# Side-chain changes in a minibinder against a Pseudomonas DUF3077 domain-containing protein

Target, a DUF3077 domain-containing protein from Pseudomonas: MVASENISEMTMKKLVPDPPVTDLTYQAAKSQATQVMDILSNTILQYLDAEAPDLRSTLLENMSTQTALLHALLAHIKAQEAQA

Starting minibinder of 94 residues: SIAARFAEAIRRFGERHGQAEEVFDEETEEFIERAQELAEKILEAEDEEDLEEVKEELQELLEDMKEAFVESGNVAIIELYLLLHEYFAERLPD

A model of the two together, with the target as the first chain:
Amino acid sequence: MVASENISEMTMKKLVPDPPVTDLTYQAAKSQATQVMDILSNTILQYLDAEAPDLRSTLLENMSTQTALLHALLAHIKAQEAQA
Amino acid sequence: SIAARFAEAIRRFGERHGQAEEVFDEETEEFIERAQELAEKILEAEDEEDLEEVKEELQELLEDMKEAFVESGNVAIIELYLLLHEYFAERLPD
């Protein structure tokens, strides 16, 4: 008898850290991209209004982080579309 | 300046589109045209009133693009979104 090994319920109960972008489903990646686009829109508009150097630096760092994430999401979405 | 680099980034995007064989759908083409017009306004801006107009138009463009992506899922919108932000966030000095 070939029994399918059930995935351990203990594995299912572990707290799972946020998955890397490459593990997201197509739908989850699109949803996350929308969230990042919201963050980016708010961040750039705040940057254009910001005068304090510390605030401007913080906003640039956030934009850099979010654009890197959006680049990864874009590559993942395109890869999934190409496999369809 | 930051505005000059932003305008140049938009111009380069338009040039690559015009020279490439790839054709974007009508919606994405309209966003590209709006971004190019905004880049021209940024280059021509001389005072705070002009800059306020640019900020308002940027806000409207970004919101419209996000809503279009939510509805269509078109990845070309993400590419344009990244272009608009990348010159501000990663390559422009304070």

The site lay on the target's helices between K30 and E81, where nonpolar side chains mingled with polar and charged ones. The starting binder faced it with helices 3 and 4. All structures and outcomes here are computational predictions, and none was measured experimentally.

Each design was built on the baseline, the best design up to that point, and compared with it. Target residues are identified as such; all others belong to the binder.

## Design 1

F69→Y with V75→T ranked higher and became the baseline. In helix 3, Y69 kept target M37 but left K30 and A33. In helix 4, T75 kept target L74 and K78 but left I77. Both changes introduced a hydroxyl, which may suit partly exposed positions, although the contacts did not explain the gain.

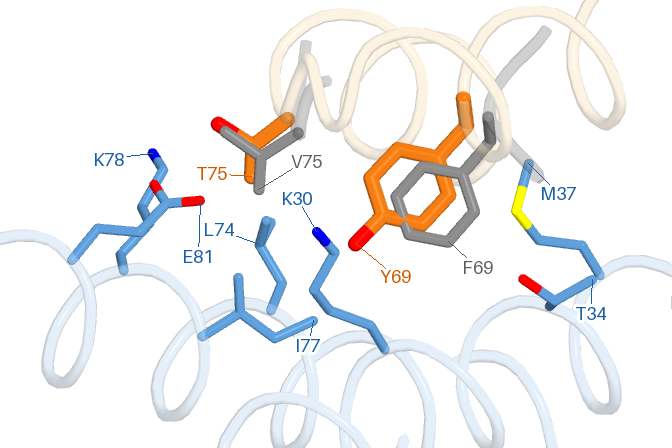
F69→Y and V75→T near target M37, L74 and K78, with old side chains gray, new ones orange and target residues blue. Throughout, dashed lines are the polar contacts of just the one model drawn; some don't hold up in repeat predictions, and the text doesn't count them.

## Design 2

Y69→Q with L92→F brought a large predicted loss. Q69 stayed against target M37 and hydrogen-bonded to T34. In the C-terminal loop, however, F92 lost leucine's packing on target Y47 and L60, suggesting that a rigid ring fitted poorly there.

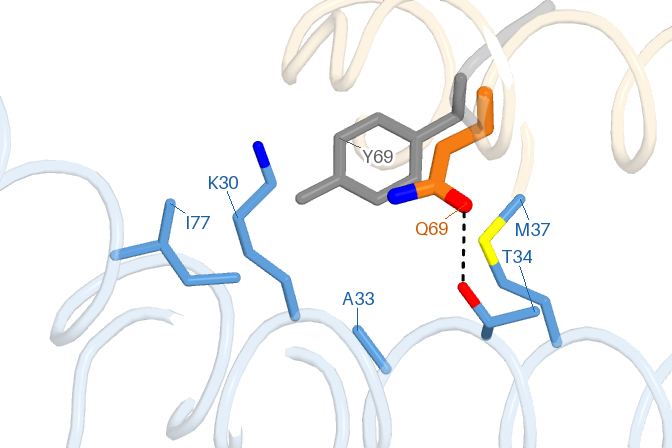
Y69→Q near target T34 and M37.

## Design 3

K55→M, L62→I and F88→S together were predicted to bind far worse. In helix 3, uncharged M55 gave up both the salt bridge to target D49 and packing on L48, while I62 only grazed target S41. In helix 4, serine scarcely reached target I44, which F88 had covered. Any of these losses could have contributed.

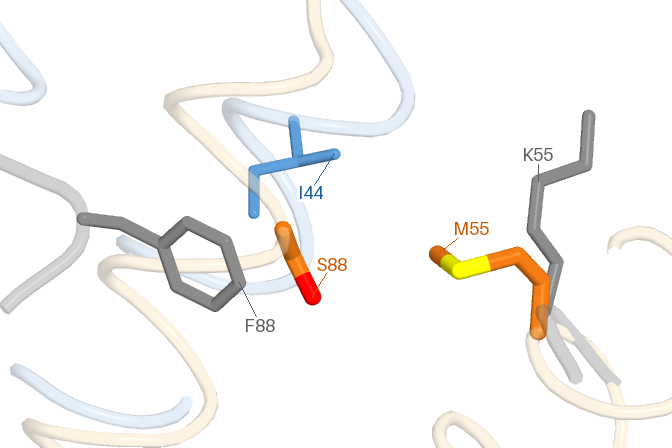
F88→S and K55→M with target I44, the old binder superimposed on the new pose.

## Design 4

Y69→I with A89→K ranked far lower. Y69 had rested on target M37, and A89 in helix 4 on target M63. The variant could not be placed reliably, so its contacts offered no explanation, though a long, charged lysine might be hard to accommodate against methionine.

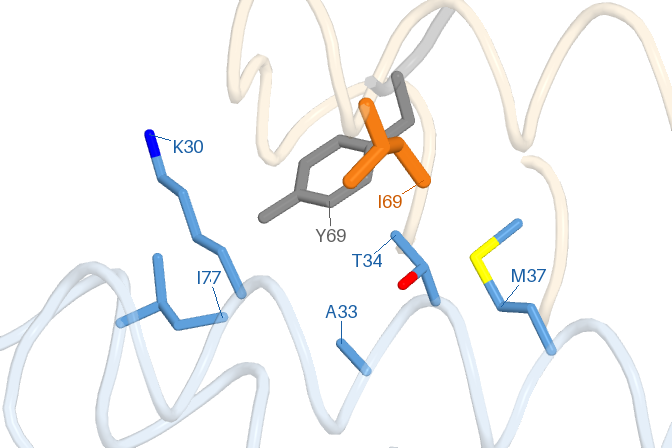
Y69→I near target T34 and M37.

## Design 5

H17→Y with L82→V had a positive predicted effect, and both were kept. Position 17 in helix 1 made no lasting target contact with either side chain. In helix 4, the shorter V82 retained target L70 and H71 but released T67. Elsewhere, I2 gained target Y47 and R56, while E79 lost its salt bridge to target K78. The binder may have settled slightly differently, but neither change was isolated.

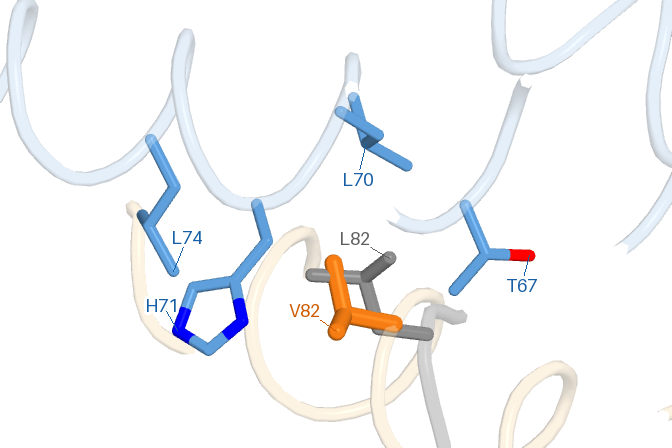
L82→V near target T67, L70 and H71.

## Design 6

E63→Q with L92→A was inferior by the score. Q63 in helix 3 removed a negative charge near target D38, which should have eased repulsion. A92 still met target Y47 and L60, but offered less nonpolar surface than leucine, a plausible cost. F6 also lost target L48.

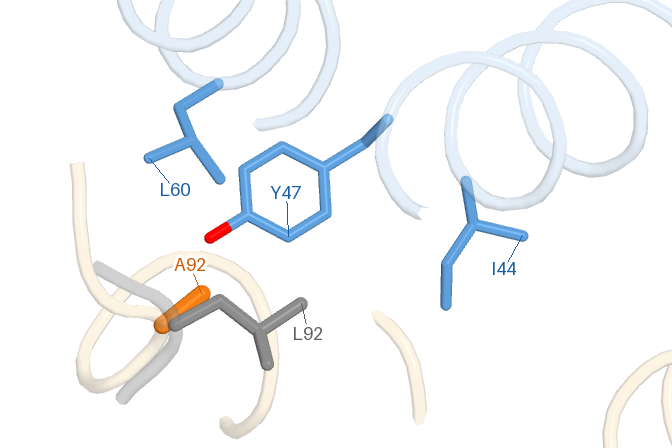
L92→A near target Y47 and L60.

## Design 7

D50→E, E63→Q and A89→I gave a predicted gain and formed the new baseline. Position 50 in helix 3 stayed clear of the target, and Q63 again removed the like charge near target D38. I89 kept alanine's contacts with target M63 and S64 and extended to T67. Fuller packing and reduced repulsion were both plausible contributors.

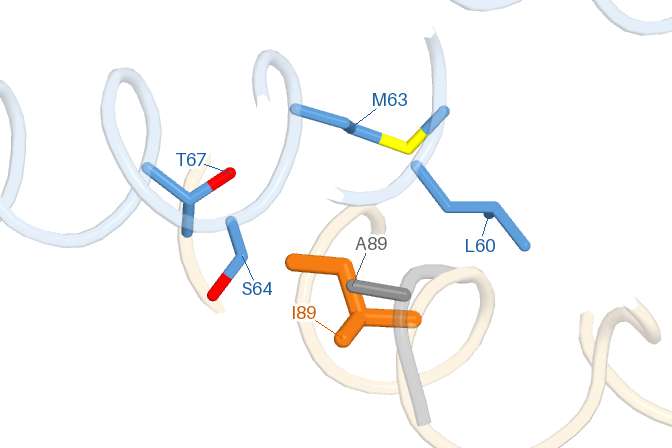
A89→I near target M63, S64 and T67.

## Design 8

Y69→Q with I89→S ranked lower. Y69, which in this baseline lay against target T34, gave way to a glutamine that hydrogen-bonded to it and touched M37. Small, polar S89 retained target M63 and S64 but lost T67, consistent with a preference for nonpolar bulk there.

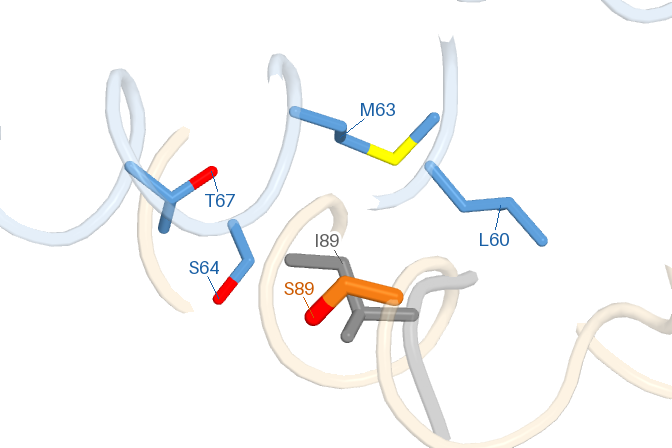
I89→S near target M63, S64 and T67.

## Design 9

The predicted effect of Q63→H with Y81→M was negative. H63 lost glutamine's marginal contact with target D38. In helix 4, M81 preserved packing on target M37 and L70, but lost L40 and tyrosine's hydrogen bond to the M37 backbone. Methionine could apparently replace only part of the ring's packing, and it had no hydroxyl to donate.

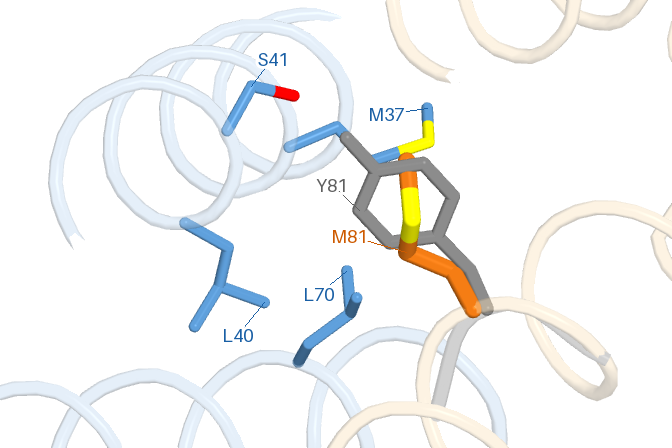
Y81→M near target M37, L40 and L70.

## Design 10

E79→A with P93→A was far inferior by the score. In helix 4, A79 hardly reached target L74, against which glutamate had lain. In the terminal loop, A93 lost the backbone hydrogen bond to target Y47, and neighbouring D94 left target S57. Proline's rigidity may have held this tail in position.

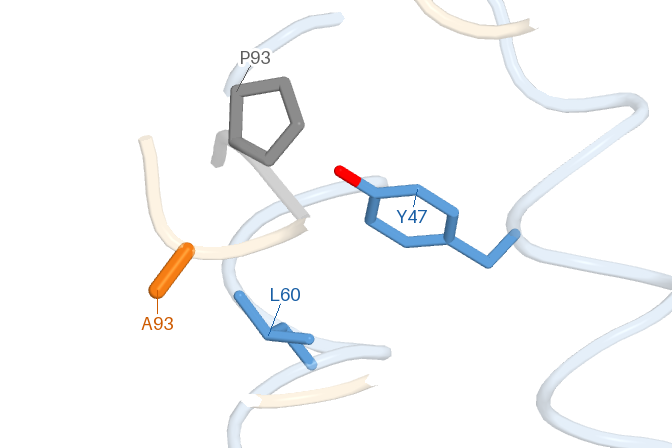
P93→A near target Y47 and L60.

## Design 11

F6→Y, K55→R and Y69→D produced a large predicted loss. Y6 in helix 1 still covered target I44 and L48. R55 kept the salt bridge to target D49 but shifted from L48 to L45, and D69 hydrogen-bonded to target T34. Elsewhere, Y81 traded its bond to the target's M37 backbone for one to S41. With so much retained, the contacts did not account for the size of the loss.

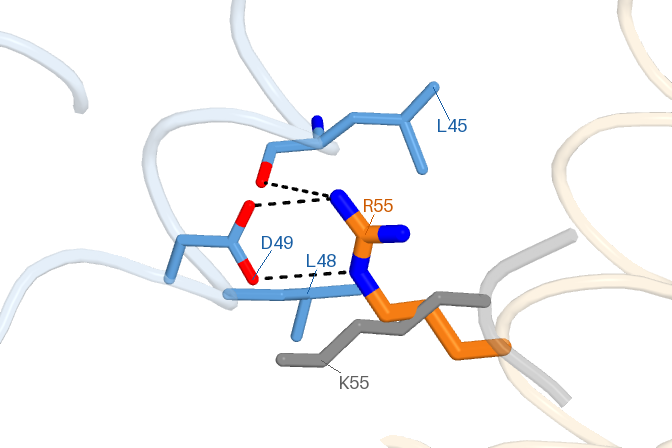
K55→R near target L45, L48 and D49.

## Design 12

L62→T with L92→M ranked far below the baseline. T62 added a hydrogen bond to target S41, and M92 stayed on target Y47, but H85 lost target M63 and I89 lost T67. The new bond may not have compensated for a smaller, more polar side chain at 62 or a more flexible one at 92.

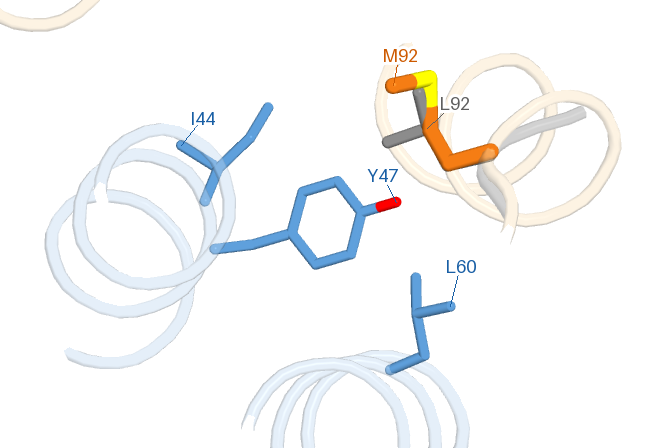
L92→M near target I44, Y47 and L60.

## Design 13

Y81→A, E86→T and P93→L were predicted to bind much worse. A81 surrendered tyrosine's hydrogen bond and nearly all its packing on target M37, L40 and L70, probably leaving a cavity. Position 86 in helix 4 remained marginal, and L93 lost the backbone bond to target Y47. The whole pose shifted, and helix 1 lost contacts too.

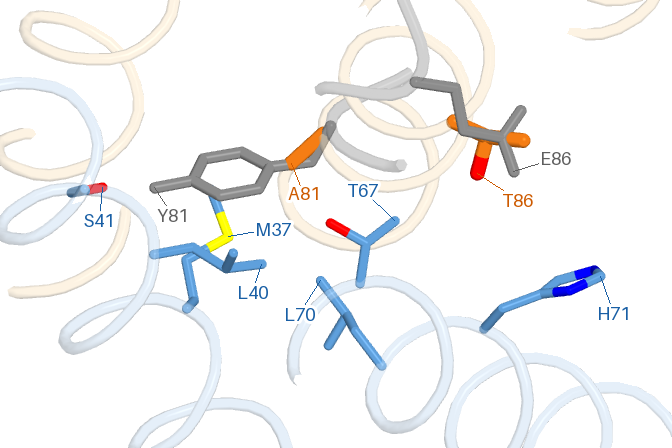
Y81→A and E86→T near target M37, L40, T67, L70 and H71.

## Design 14

K55→V with L92→A had a strongly negative predicted effect. Short, neutral V55 lost target D49 and L48 and merely brushed L45. A92 touched target Y47 and L60, and F88 gained contacts, evidently without compensating. Since Design 6 shared L92→A and fell less, on an earlier baseline, removing the lysine probably added to the cost.

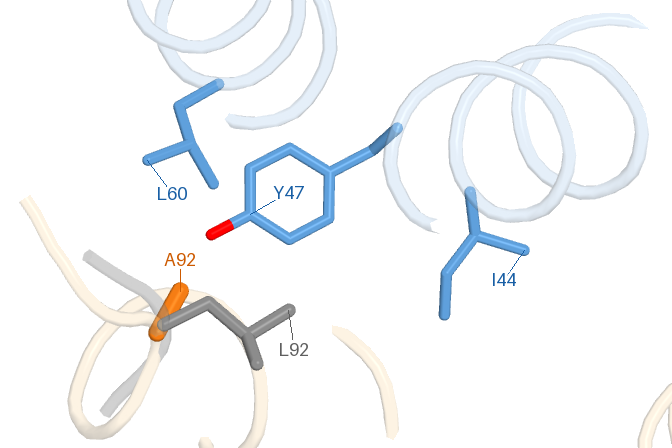
L92→A near target I44, Y47 and L60.

## Design 15

F6→M with P93→A was predicted to bind worse. M6 held target L48 but lost I44, suggesting that a ring spanned the pair better. A93 again lost its backbone bond to target Y47, although L92 now formed one, which may have limited the damage.

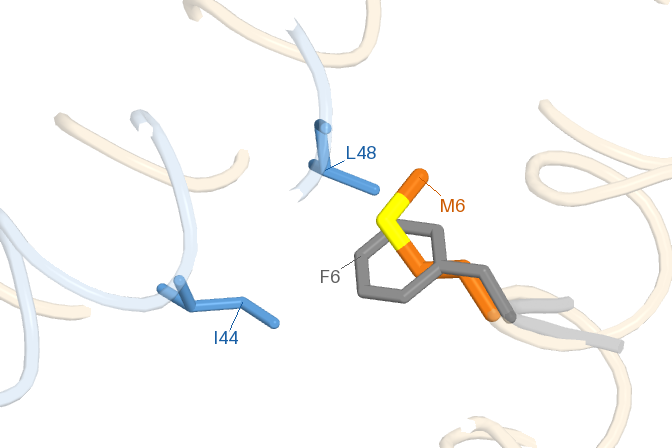
F6→M near target I44 and L48.

## Design 16

G73→S with L92→D ranked much lower. S73, in the loop before helix 4, hydrogen-bonded to target K30, where glycine had only skimmed E81. D92 replaced packing on target Y47 with a hydrogen bond, while H85 and I89 lost contacts. Placing a charge in nonpolar surroundings, or losing glycine's backbone freedom, may have outweighed the new bonds.

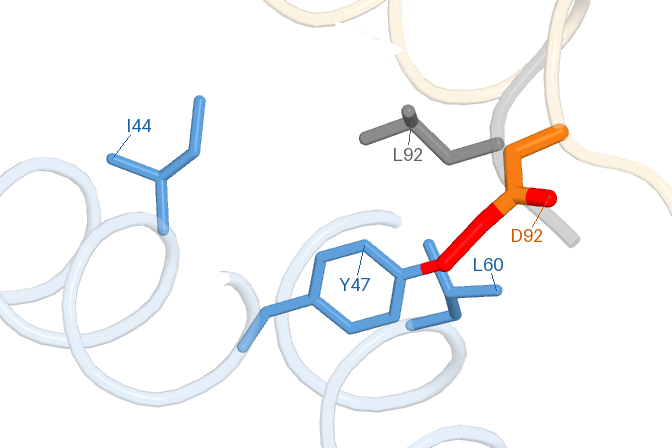
L92→D near target Y47 and L60.

## Design 17

F6→M with H85→E led to a large predicted loss. This time M6 kept no stable target contact, and I2 left target Y47 and R56. In helix 4, E85 retained target L40 but exchanged M63 for T67. A carboxylate beside leucine was probably costly to shield from water.

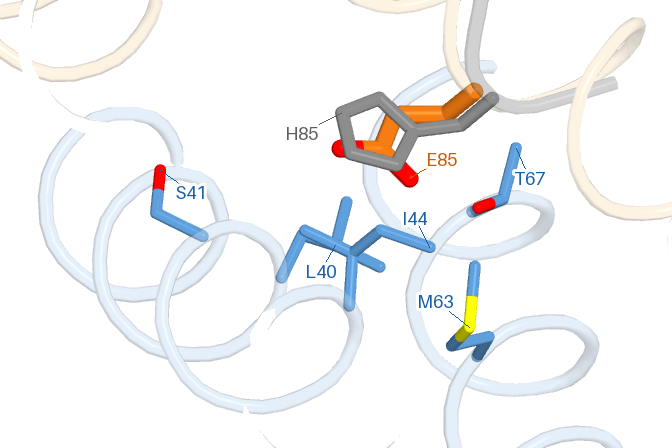
H85→E near target L40, M63 and T67.

## Design 18

I2→L with T75→S was inferior by the score. L2 in helix 1 kept target Y47 but lost R56. Without threonine's methyl group, S75 made only glancing contact with target L74 and K78. Both changes thinned the packing at opposite ends of the site, which may explain the decline.

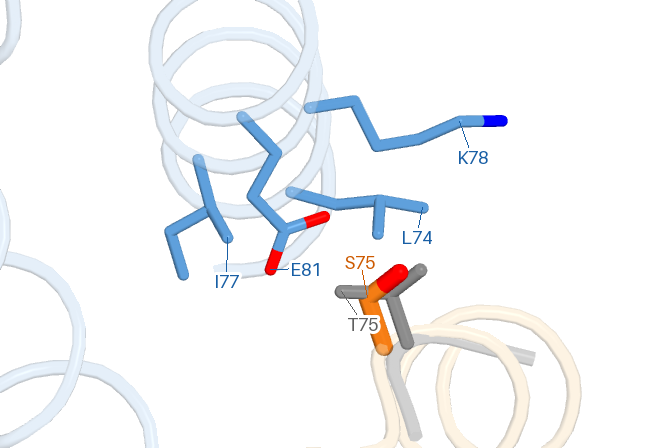
T75→S near target L74, I77, K78 and E81.

## What the predictions favored

Design 7 was the best overall and ranked far above the start, with a confidently predicted interface. It carried H17→Y, D50→E, E63→Q, F69→Y, V75→T, L82→V and A89→I.

Final sequence: SIAARFAEAIRRFGERYGQAEEVFDEETEEFIERAQELAEKILEAEDEEELEEVKEELQELLQDMKEAYVESGNTAIIELYVLLHEYFIERLPD

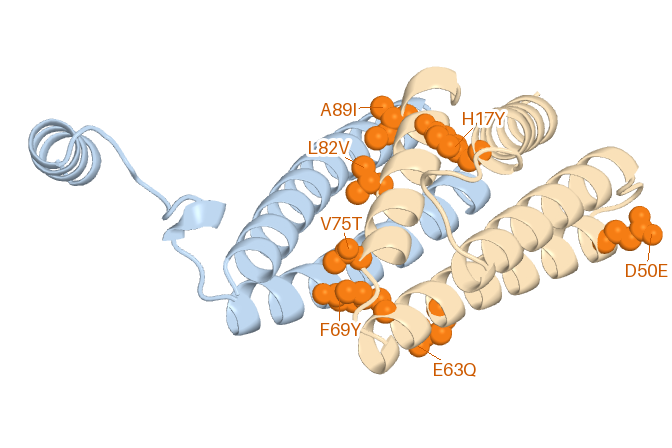
The final complex, with the target pale blue, the binder pale orange and side chains that differ from the start as orange spheres.

Because changes always came in groups, preferences at single positions remained inferences. The predictions favored close packing along the target's nonpolar stripe. Y81 combined a ring against target M37, L40 and L70 with a backbone hydrogen bond. Aromatic F6 and F88 covered target I44, and H85 lay on target L40 and M63. Branched side chains suited position 89 against target M63 and T67, 82 against L70, 75 against L74 and 2 against Y47. Leucine at 62 and tyrosine at 69 outranked the alternatives tried, as did L92 and P93 beside target Y47.

Near the target's acidic residues, the models favored lysine at 55 opposite D49 and neutral glutamine at 63 beside D38, which K66 bridged in both the starting and final poses. They disfavored trimming the large interface side chains, introducing charges at 85, 89 or 92, and giving up nonpolar bulk for an extra hydrogen bond.